# Designing a minibinder against an Asp23/Gls24 family protein

An arginine, long and positively charged, stands out among the valines, leucine and alanine of a strand in our target, an Asp23/Gls24 family envelope stress response protein from Georgenia. All structures and binding outcomes here are computed predictions, not measurements.

Target sequence: MAEQRGAVRVTDRVVERIARTAVLQVDGVAPEGSTTGAIGGALGRTYPRVDCTVAGDHVRVSVEIEMLWPASAARVAREVQEAVADQLGRYAGLRADTVHVLVARVAAAAQEPRRVQ

Starting minibinder, 88 residues: SNESDEKNSFEIIFVLIPPKSISKKKAEKAVKKGEKISKELKKAKWKISYDEKEREIQISVEGPKKLLDEVDDIESKIMKFIRKTLSQ

This is the structural model for those sequences.
């Protein structure tokens, strides 16, 4: 088999970068270095976290994100799954067989009523 | 519908930080009320706990993607009862 002249293999690092970029573009996902740690470090983690496992032209993806209040958790999770699958297909030629999404949200336990002012 | 929704899964973790005036006893009561509600809604795996050290109430749920729309509604119910108990 002759050498692959001009062929470029997508590395796991590039795949993870594509997925991370897709995640951060979804409305309601907190950017890297957000203030979540300032609200008490609730989960003691830096978000987003992305893990991709590539097999042939398929990929399994696990994403952990922090969600901004008051975005819908269902909408954010769905849009993250869709954006990751779309961008991995578009930029890496990979089929995302599964996209597991962990959404973390910090919320006040008691919500103060609005004050007329 | 999306054919991939049976294969895709989610986990959602909500962290509630009660006001400093709330005692451990009241926080634990709120968790128990939330747990009771979550068991009546048997469609997904819910877990509610109080971390005394960090003074945080954690509510987590996991399941297949098809349950996502129900999660928002059920979370609202759980959150409403927890918040109400904490503010009494």
């Amino acid at each position: 088999m002759a050498e692959q002249r001009g062929a470029v293999r997508v590395t796991d690092r590039v795949v993870e970068r594509i997925a991370r970029t897709a995640v951060l573009q979804v409305d309601g996902v907190a950017p890297e270095g957000s203030t979540t740690g300032a609200i008490g470090g609730a989960l003691g983690r830096t978000y987003p976290r992305v893990d991709c496992t590539v097999a042939g032209d398929h990929v399994r993806v696990s994403v952990e994100i922090e969600m901004l209040w008051p975005a819908s958790a269902a909408r954010v999770a769905r849009e993250v799954q869709e954006a990751v699958a779309d961008q991995l297909g578009r930029y890496a030629g990979l089929r995302a067989d599964t996209v597991h999404v962990l959404v973390a949200r910090v919320a006040a336990a008691a919500q103060e009523p609005r004050r007329v002012q | 519908s999306n054919e991939s929704d049976e294969k895709n899964s989610f986990e959602i973790i909500f962290v509630l930080i009660p006001p400093k005036s709330i005692s451990k006893k009241k926080a634990e009561k709120a968790v128990k009320k939330g747990e009771k509600i979550s068991k009546e809604l048997k469609k997904a795996k819910w877990k509610i706990s109080y971390d005394e050290k960090e003074r945080e109430i954690q509510i987590s749920v996991e399941g297949p993607k098809k349950l996502l729309d129900e999660v928002d509604d059920i979370e609202s119910k759980i959150m409403k009862f927890i918040r109400k108990t904490l503010s009494q």

That arginine is the target's Arg105. The binder's first strand pairs with its strand through backbone hydrogen bonds, while the binder's second helix reaches both Arg105 and a neighbouring target helix. The starting design is our first lead. Below, residues belong to the binder unless marked as the target's.

## Tryptophan in place of Phe14

Given tryptophan in place of Phe14, the binder is predicted to bind about as well as before. This strand phenylalanine rests against the target's Ala73 and Arg105. Tryptophan keeps only the arginine contact, so the bigger ring earns nothing and is not adopted.

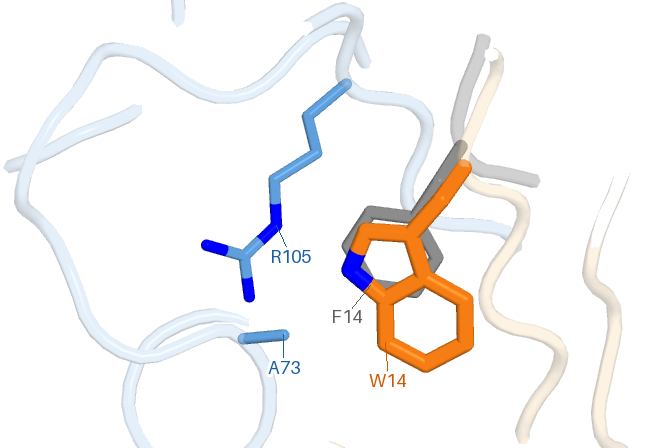
Tryptophan (orange) in place of Phe14 (gray), with the target's Ala73 and Arg105 in blue. Only one of the repeated predictions is pictured each time, with dashes for its possible hydrogen bonds; the text follows the consensus of the predictions, so the two can differ.

## Alanine in place of Asp69

Set against the current lead, the design with alanine in place of Asp69 has far weaker predicted binding. From the second helix, Asp69 forms a salt bridge with the target's Arg78. The variant cannot be placed reliably on the target, plausibly because alanine has no charge to offer.

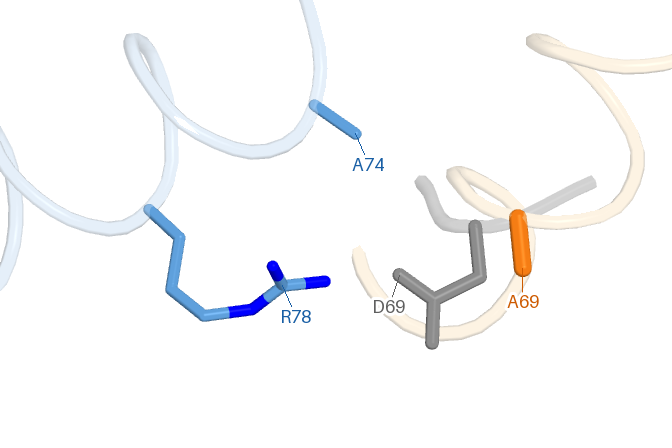
Alanine in place of Asp69, overlaid on the earlier pose, with the target's Ala74 and Arg78.

## Alanine in place of Glu11, lysine in place of Ile17

Alanine in place of Glu11, with lysine in place of Ile17: predicted to be on par with the current lead, which stays. Alanine gives up packing against the target's Leu102 but retains backbone bonds to its Val101 and Val103, bonds that need no long side chain. In the loop, lysine only grazes the target's Ala107 and Ala109, where isoleucine makes backbone bonds.

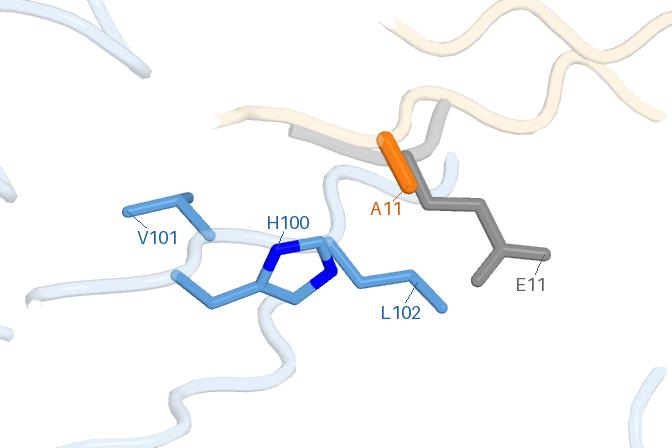
Alanine in place of Glu11, with the target's His100, Val101 and Leu102.

## Phenylalanine in place of Ile13

If the binder receives phenylalanine in place of Ile13, its binding is expected to stay much the same. Packing against the target's Leu102 disappears, while backbone bonds to its Val103 and Arg105 survive. Again, strand pairing seems to matter more than touching that leucine. Isoleucine stays.

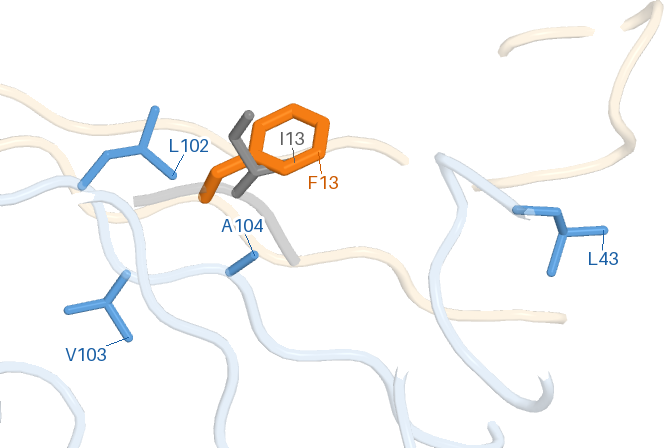
Phenylalanine in place of Ile13, with the target's Leu43, Leu102, Val103 and Ala104.

## Glycine in place of Glu75

Compared with the current lead, the design with glycine in place of Glu75 is inferior in predicted binding. Glu75 forms a salt bridge to the target's Arg105, and the variant has no dependable modelled arrangement. Glycine both removes the charge and tends to loosen helices, so either effect could be responsible.

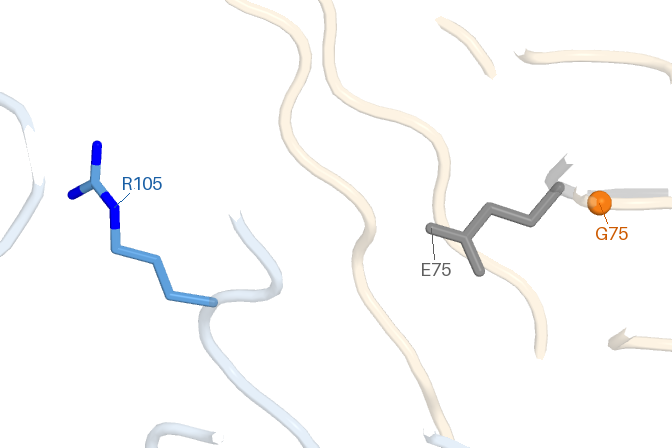
Glycine in place of Glu75, with the target's Arg105.

## Proline in place of Glu11

Proline in place of Glu11: a far poorer predicted binder, with no convincing fit to the target. Proline lacks a backbone amide hydrogen and distorts strands. Since alanine is tolerated here, the likely cause is disrupted pairing with the target's Val101 and Val103.

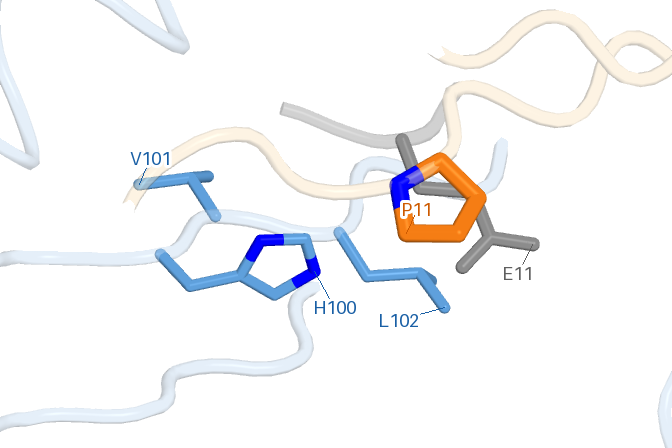
Proline in place of Glu11, overlaid on the earlier pose, with the target's His100, Val101 and Leu102.

## Tryptophan in place of Arg83, arginine in place of Leu86

With tryptophan in place of Arg83 and arginine in place of Leu86, the binder is expected to bind much worse. Late in the second helix, Arg83 hydrogen-bonds to the backbone of the target's Ala108, while Leu86 has no consistent partner. The variant's placement is uncertain. Losing arginine's flexible reach may hurt, but either mutation could be at fault.

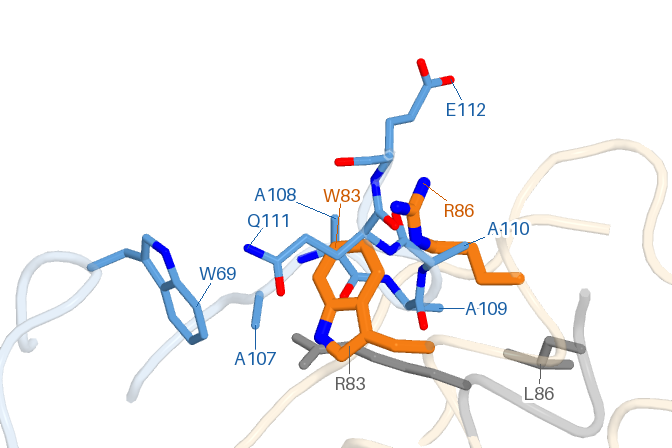
Tryptophan in place of Arg83 and arginine in place of Leu86, overlaid on the earlier pose, with the target's Trp69 and Ala107 through Glu112.

## Histidine in place of Asn8

Against the current lead, the design with histidine in place of Asn8 shows superior predicted binding. In the loop before the strand, histidine preserves asparagine's hydrogen bond to the backbone of the target's Val99 and adds packing against its Thr98 and Val99. The ring's broader surface probably helps, even though Glu75 loses its salt bridge. This design becomes the current lead.

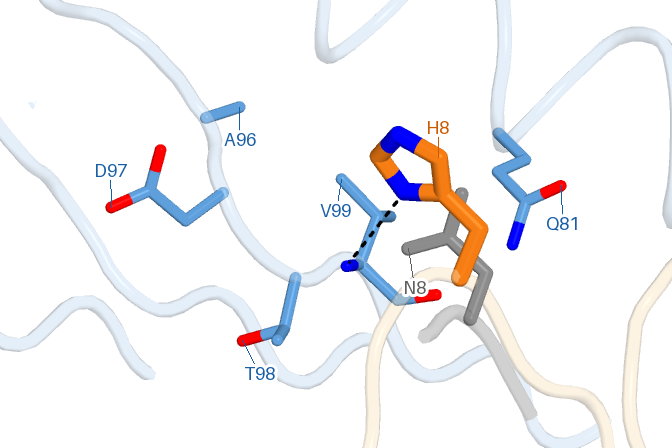
Histidine in place of Asn8, with the target's Gln81, Thr98 and Val99.

## Isoleucine in place of Phe10, glutamate in place of Asp69

Isoleucine in place of Phe10, with glutamate in place of Asp69: predicted to bind less well than the current lead. Phenylalanine skims the target's His100 and Val101, whereas isoleucine meets its Ala77. Glutamate, however, loses the bridge to the target's Arg78, and His8 and Ser9 lose hydrogen bonds. Length may matter alongside charge at position 69, though the mutations are not tested separately.

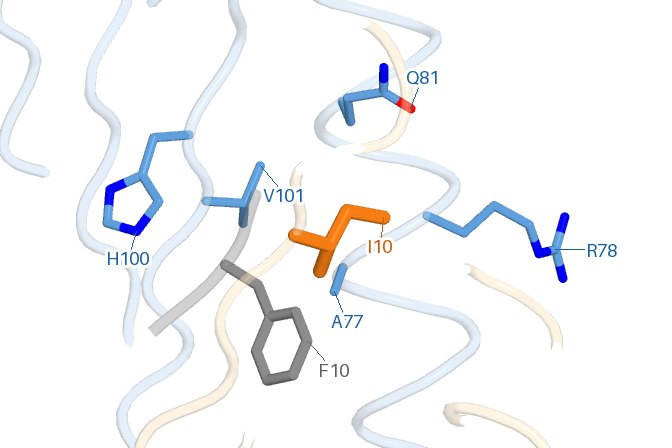
Isoleucine in place of Phe10, with the target's Ala77, His100 and Val101.

## Isoleucine in place of Phe14, lysine in place of Glu54

Given isoleucine in place of Phe14 and lysine in place of Glu54, the binder is predicted to bind far better. Isoleucine, whose branched shape suits strands, keeps contact with the target's Arg105 but not its Ala73. Lys54 brushes the target's Ala42 from a loop where glutamate has no lasting contact. The Glu75 salt bridge returns, although Ile12 and Asp72 lose some contact. These changes do not readily explain so large a gain, and both mutations are carried forward.

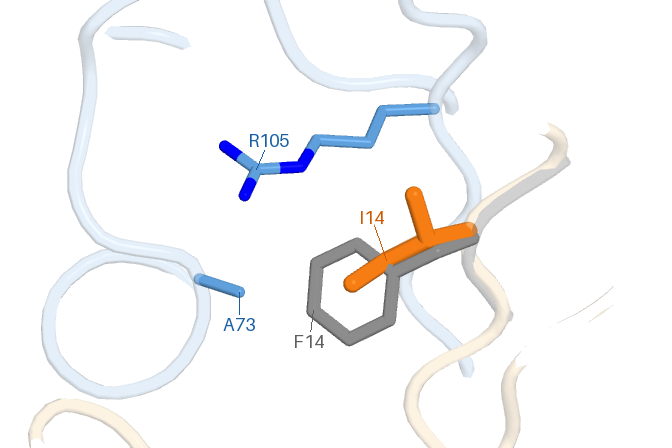
Isoleucine in place of Phe14, with the target's Ala73 and Arg105.

## Valine in place of Pro18, glycine in place of Asp72

The design with valine in place of Pro18 and glycine in place of Asp72 falls below the current lead in predicted binding. Either loop residue scarcely reaches the target's Ala109. Glycine forfeits aspartate's hydrogen bond to the target's Ser72 and may soften the helix, while Ile14 slips off the target's Arg105.

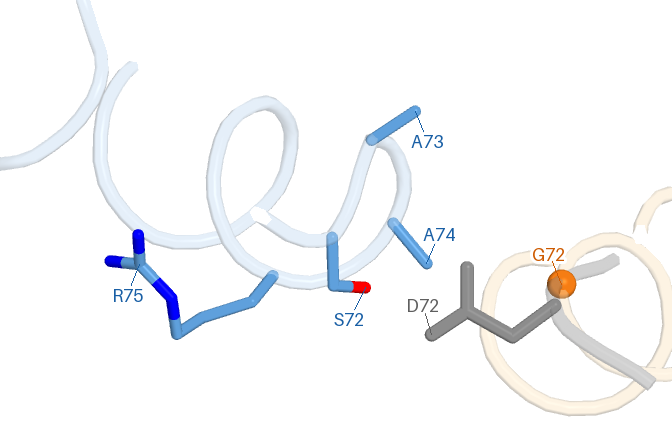
Glycine in place of Asp72, with the target's Ser72, Ala73 and Ala74.

## Glutamate in place of Ser9, threonine in place of Asp72

Glutamate in place of Ser9, with threonine in place of Asp72: expected to be a much weaker binder. Position 9 loses hydrogen bonds to the target's Val99 and His100, gaining one to its Gln81, and His8 lets go of the target's Thr98 and Val99. Threonine trades the bond to the target's Ser72 for packing on its Ala74. A small residue may fit the strand's beginning better.

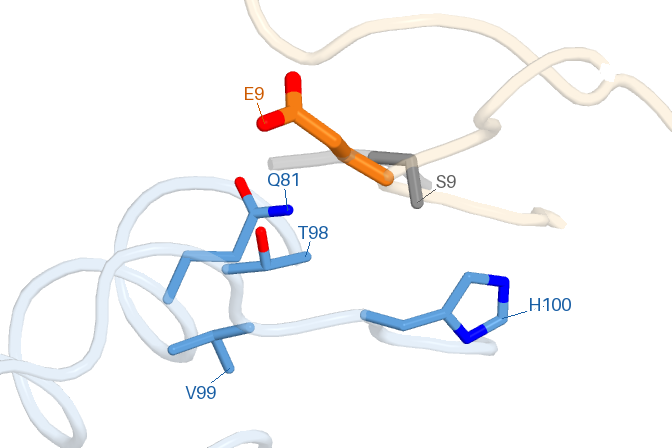
Glutamate in place of Ser9, with the target's Gln81, Val99 and His100.

## Proline in place of Ile17, leucine in place of Lys65

If the binder takes proline in place of Ile17 and leucine in place of Lys65, it is predicted to bind better. Ile17 by now makes only glancing contacts, whereas proline lies against the target's Ala109 and forms a backbone bond with its Ala110. Proline's rigidity may steady this loop. Leucine, like lysine, meets the target's Gln81 from the helix and may also contribute. Both join the current lead.

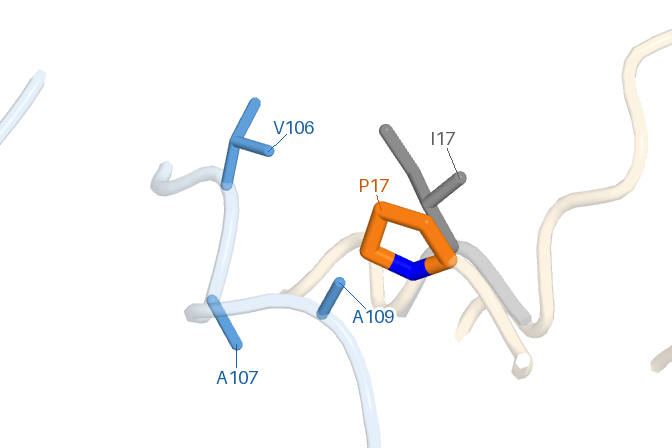
Proline in place of Ile17, with the target's Val106, Ala107 and Ala109.

## Isoleucine in place of Pro19, tyrosine in place of Leu86

Beside the current lead, the design with isoleucine in place of Pro19 and tyrosine in place of Leu86 is far inferior in modelled binding. The loop proline nestles against the target's Ala110 and Glu112, contacts that isoleucine loses. Position 86 moves from the target's Ala110 to its Ala109. The whole binder shifts, and Leu68 and Asp72 lose packing against the target helix, which may compound the damage.

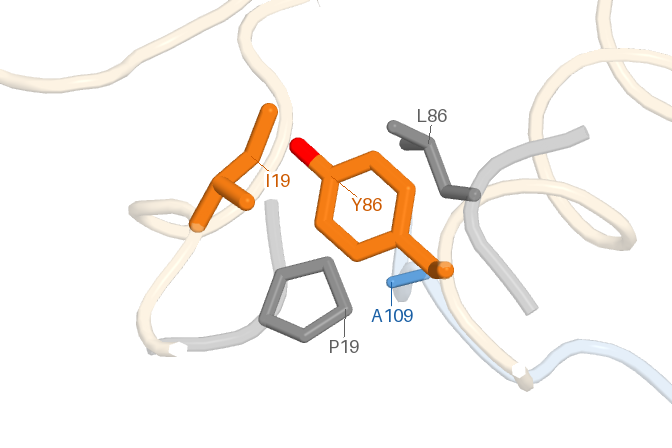
Isoleucine in place of Pro19 and tyrosine in place of Leu86, with the old binder overlaid on the new pose near the target's Ala109.

## Tryptophan in place of Pro19

Tryptophan in place of Pro19: predicted to bind far more weakly than the current lead. No trustworthy pose emerges, but this single mutation isolates the position. Proline's compact ring probably shapes the loop against the target's Ala110 and Glu112 in a way that bulk cannot replace.

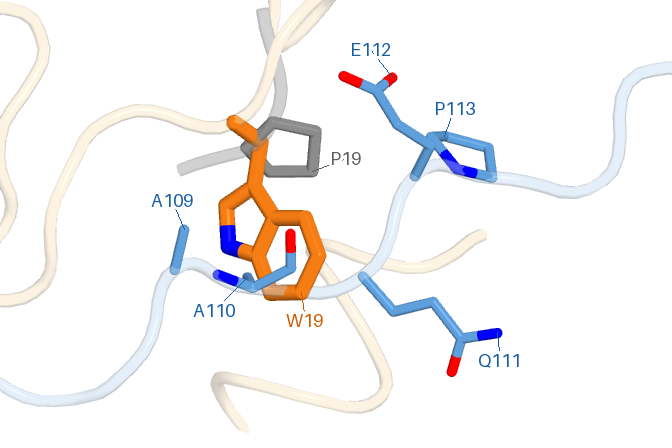
Tryptophan in place of Pro19, overlaid on the earlier pose, with the target's Ala109 through Pro113.

## Threonine in place of His8, leucine in place of Ser87

With threonine in place of His8 and leucine in place of Ser87, binding is expected to drop sharply. His8 leans on the target's Gln81, Thr98 and Val99, while Ser87, at the helix end, hardly meets its Gln111 and Pro113. Losing the ring is the likelier cause, but this double mutant gives no reliable complex to inspect.

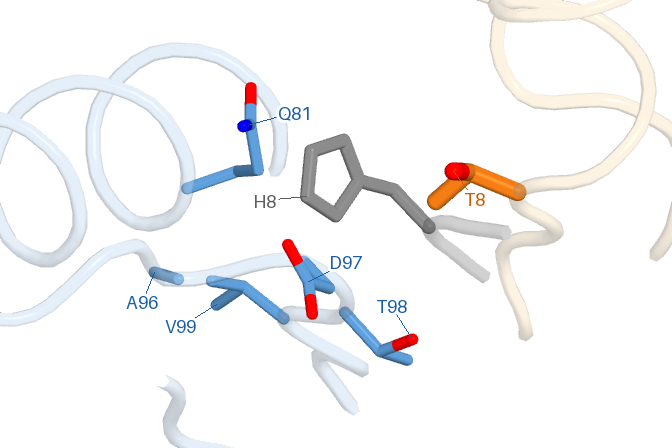
Threonine in place of His8, with the target's Gln81, Thr98 and Val99.

## Tryptophan in place of Ile14, tyrosine in place of Pro19

The design with tryptophan in place of Ile14 and tyrosine in place of Pro19 trails far behind the current lead in predicted binding. Tryptophan still touches the target's Arg105, but tyrosine loses proline's contacts, Asp72 leaves the target's Ala74, and Arg83 loses its hydrogen bond. This fits a need for Pro19, though tryptophan may share the blame.

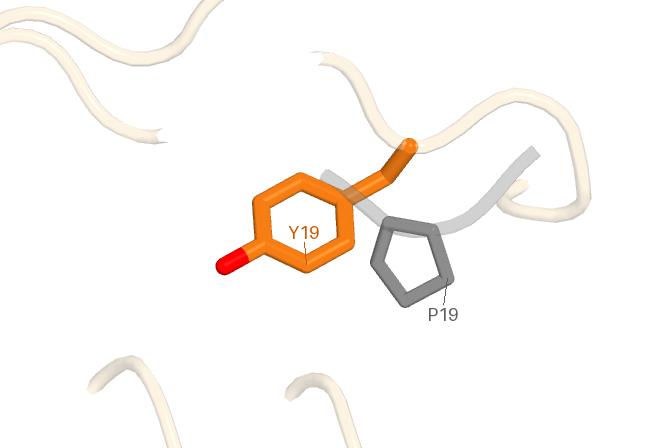
Tyrosine in place of Pro19, with the old binder overlaid on the new pose and no target residue near enough to draw.

## Asparagine in place of Phe10, methionine in place of Ile12

Asparagine in place of Phe10, with methionine in place of Ile12: a much poorer predicted binder. Phe10 contacts the target only lightly, and Ile12 sits against the target's Ala73. The variant has no well-defined placement, perhaps because replacing two strand-favouring hydrophobic residues unsettles the binder's own strand.

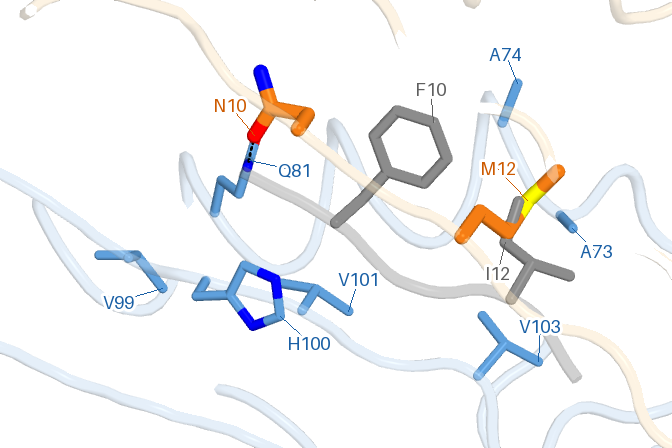
Asparagine in place of Phe10 and methionine in place of Ile12, with the target's Ala73, His100, Val101 and Val103.

## What the target asks of a binder

The best design carries His8, Ile14, Pro17, Lys54 and Leu65. It is predicted to bind far better than the start, through a confidently modelled interface.

Final sequence: SNESDEKHSFEIIIVLPPPKSISKKKAEKAVKKGEKISKELKKAKWKISYDEKKREIQISVEGPLKLLDEVDDIESKIMKFIRKTLSQ

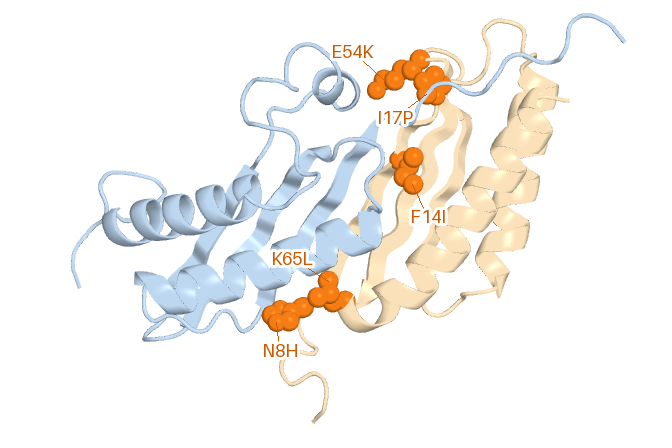
The final complex, with the target pale blue, the binder pale orange and side chains that differ from the start as orange spheres.

The predictions favour an unbroken binder strand whose positions 9, 11, 13 and 15 pair with the target's backbone from Val99 to Ala107. Side chains at 11 and 13 have some freedom. At one end, the preferred designs have a histidine ring at 8 and a small serine at 9. At the other, prolines at 17 and 19 lie along the target's alanine-rich loop. Ile14 is favoured together with Lys54, and Pro17 together with Leu65.

On the helix, the predictions favour a short acid at 69 facing the target's Arg78, glutamate at 75 facing its Arg105, and arginine at 83 reaching the backbone of its Ala108, with Leu68 supplying hydrophobic packing. They argue against proline at 11 and bulky replacements for Pro19 and, less decisively, against glycine in the helix or giving up the hydrophobic pair of Phe10 and Ile12.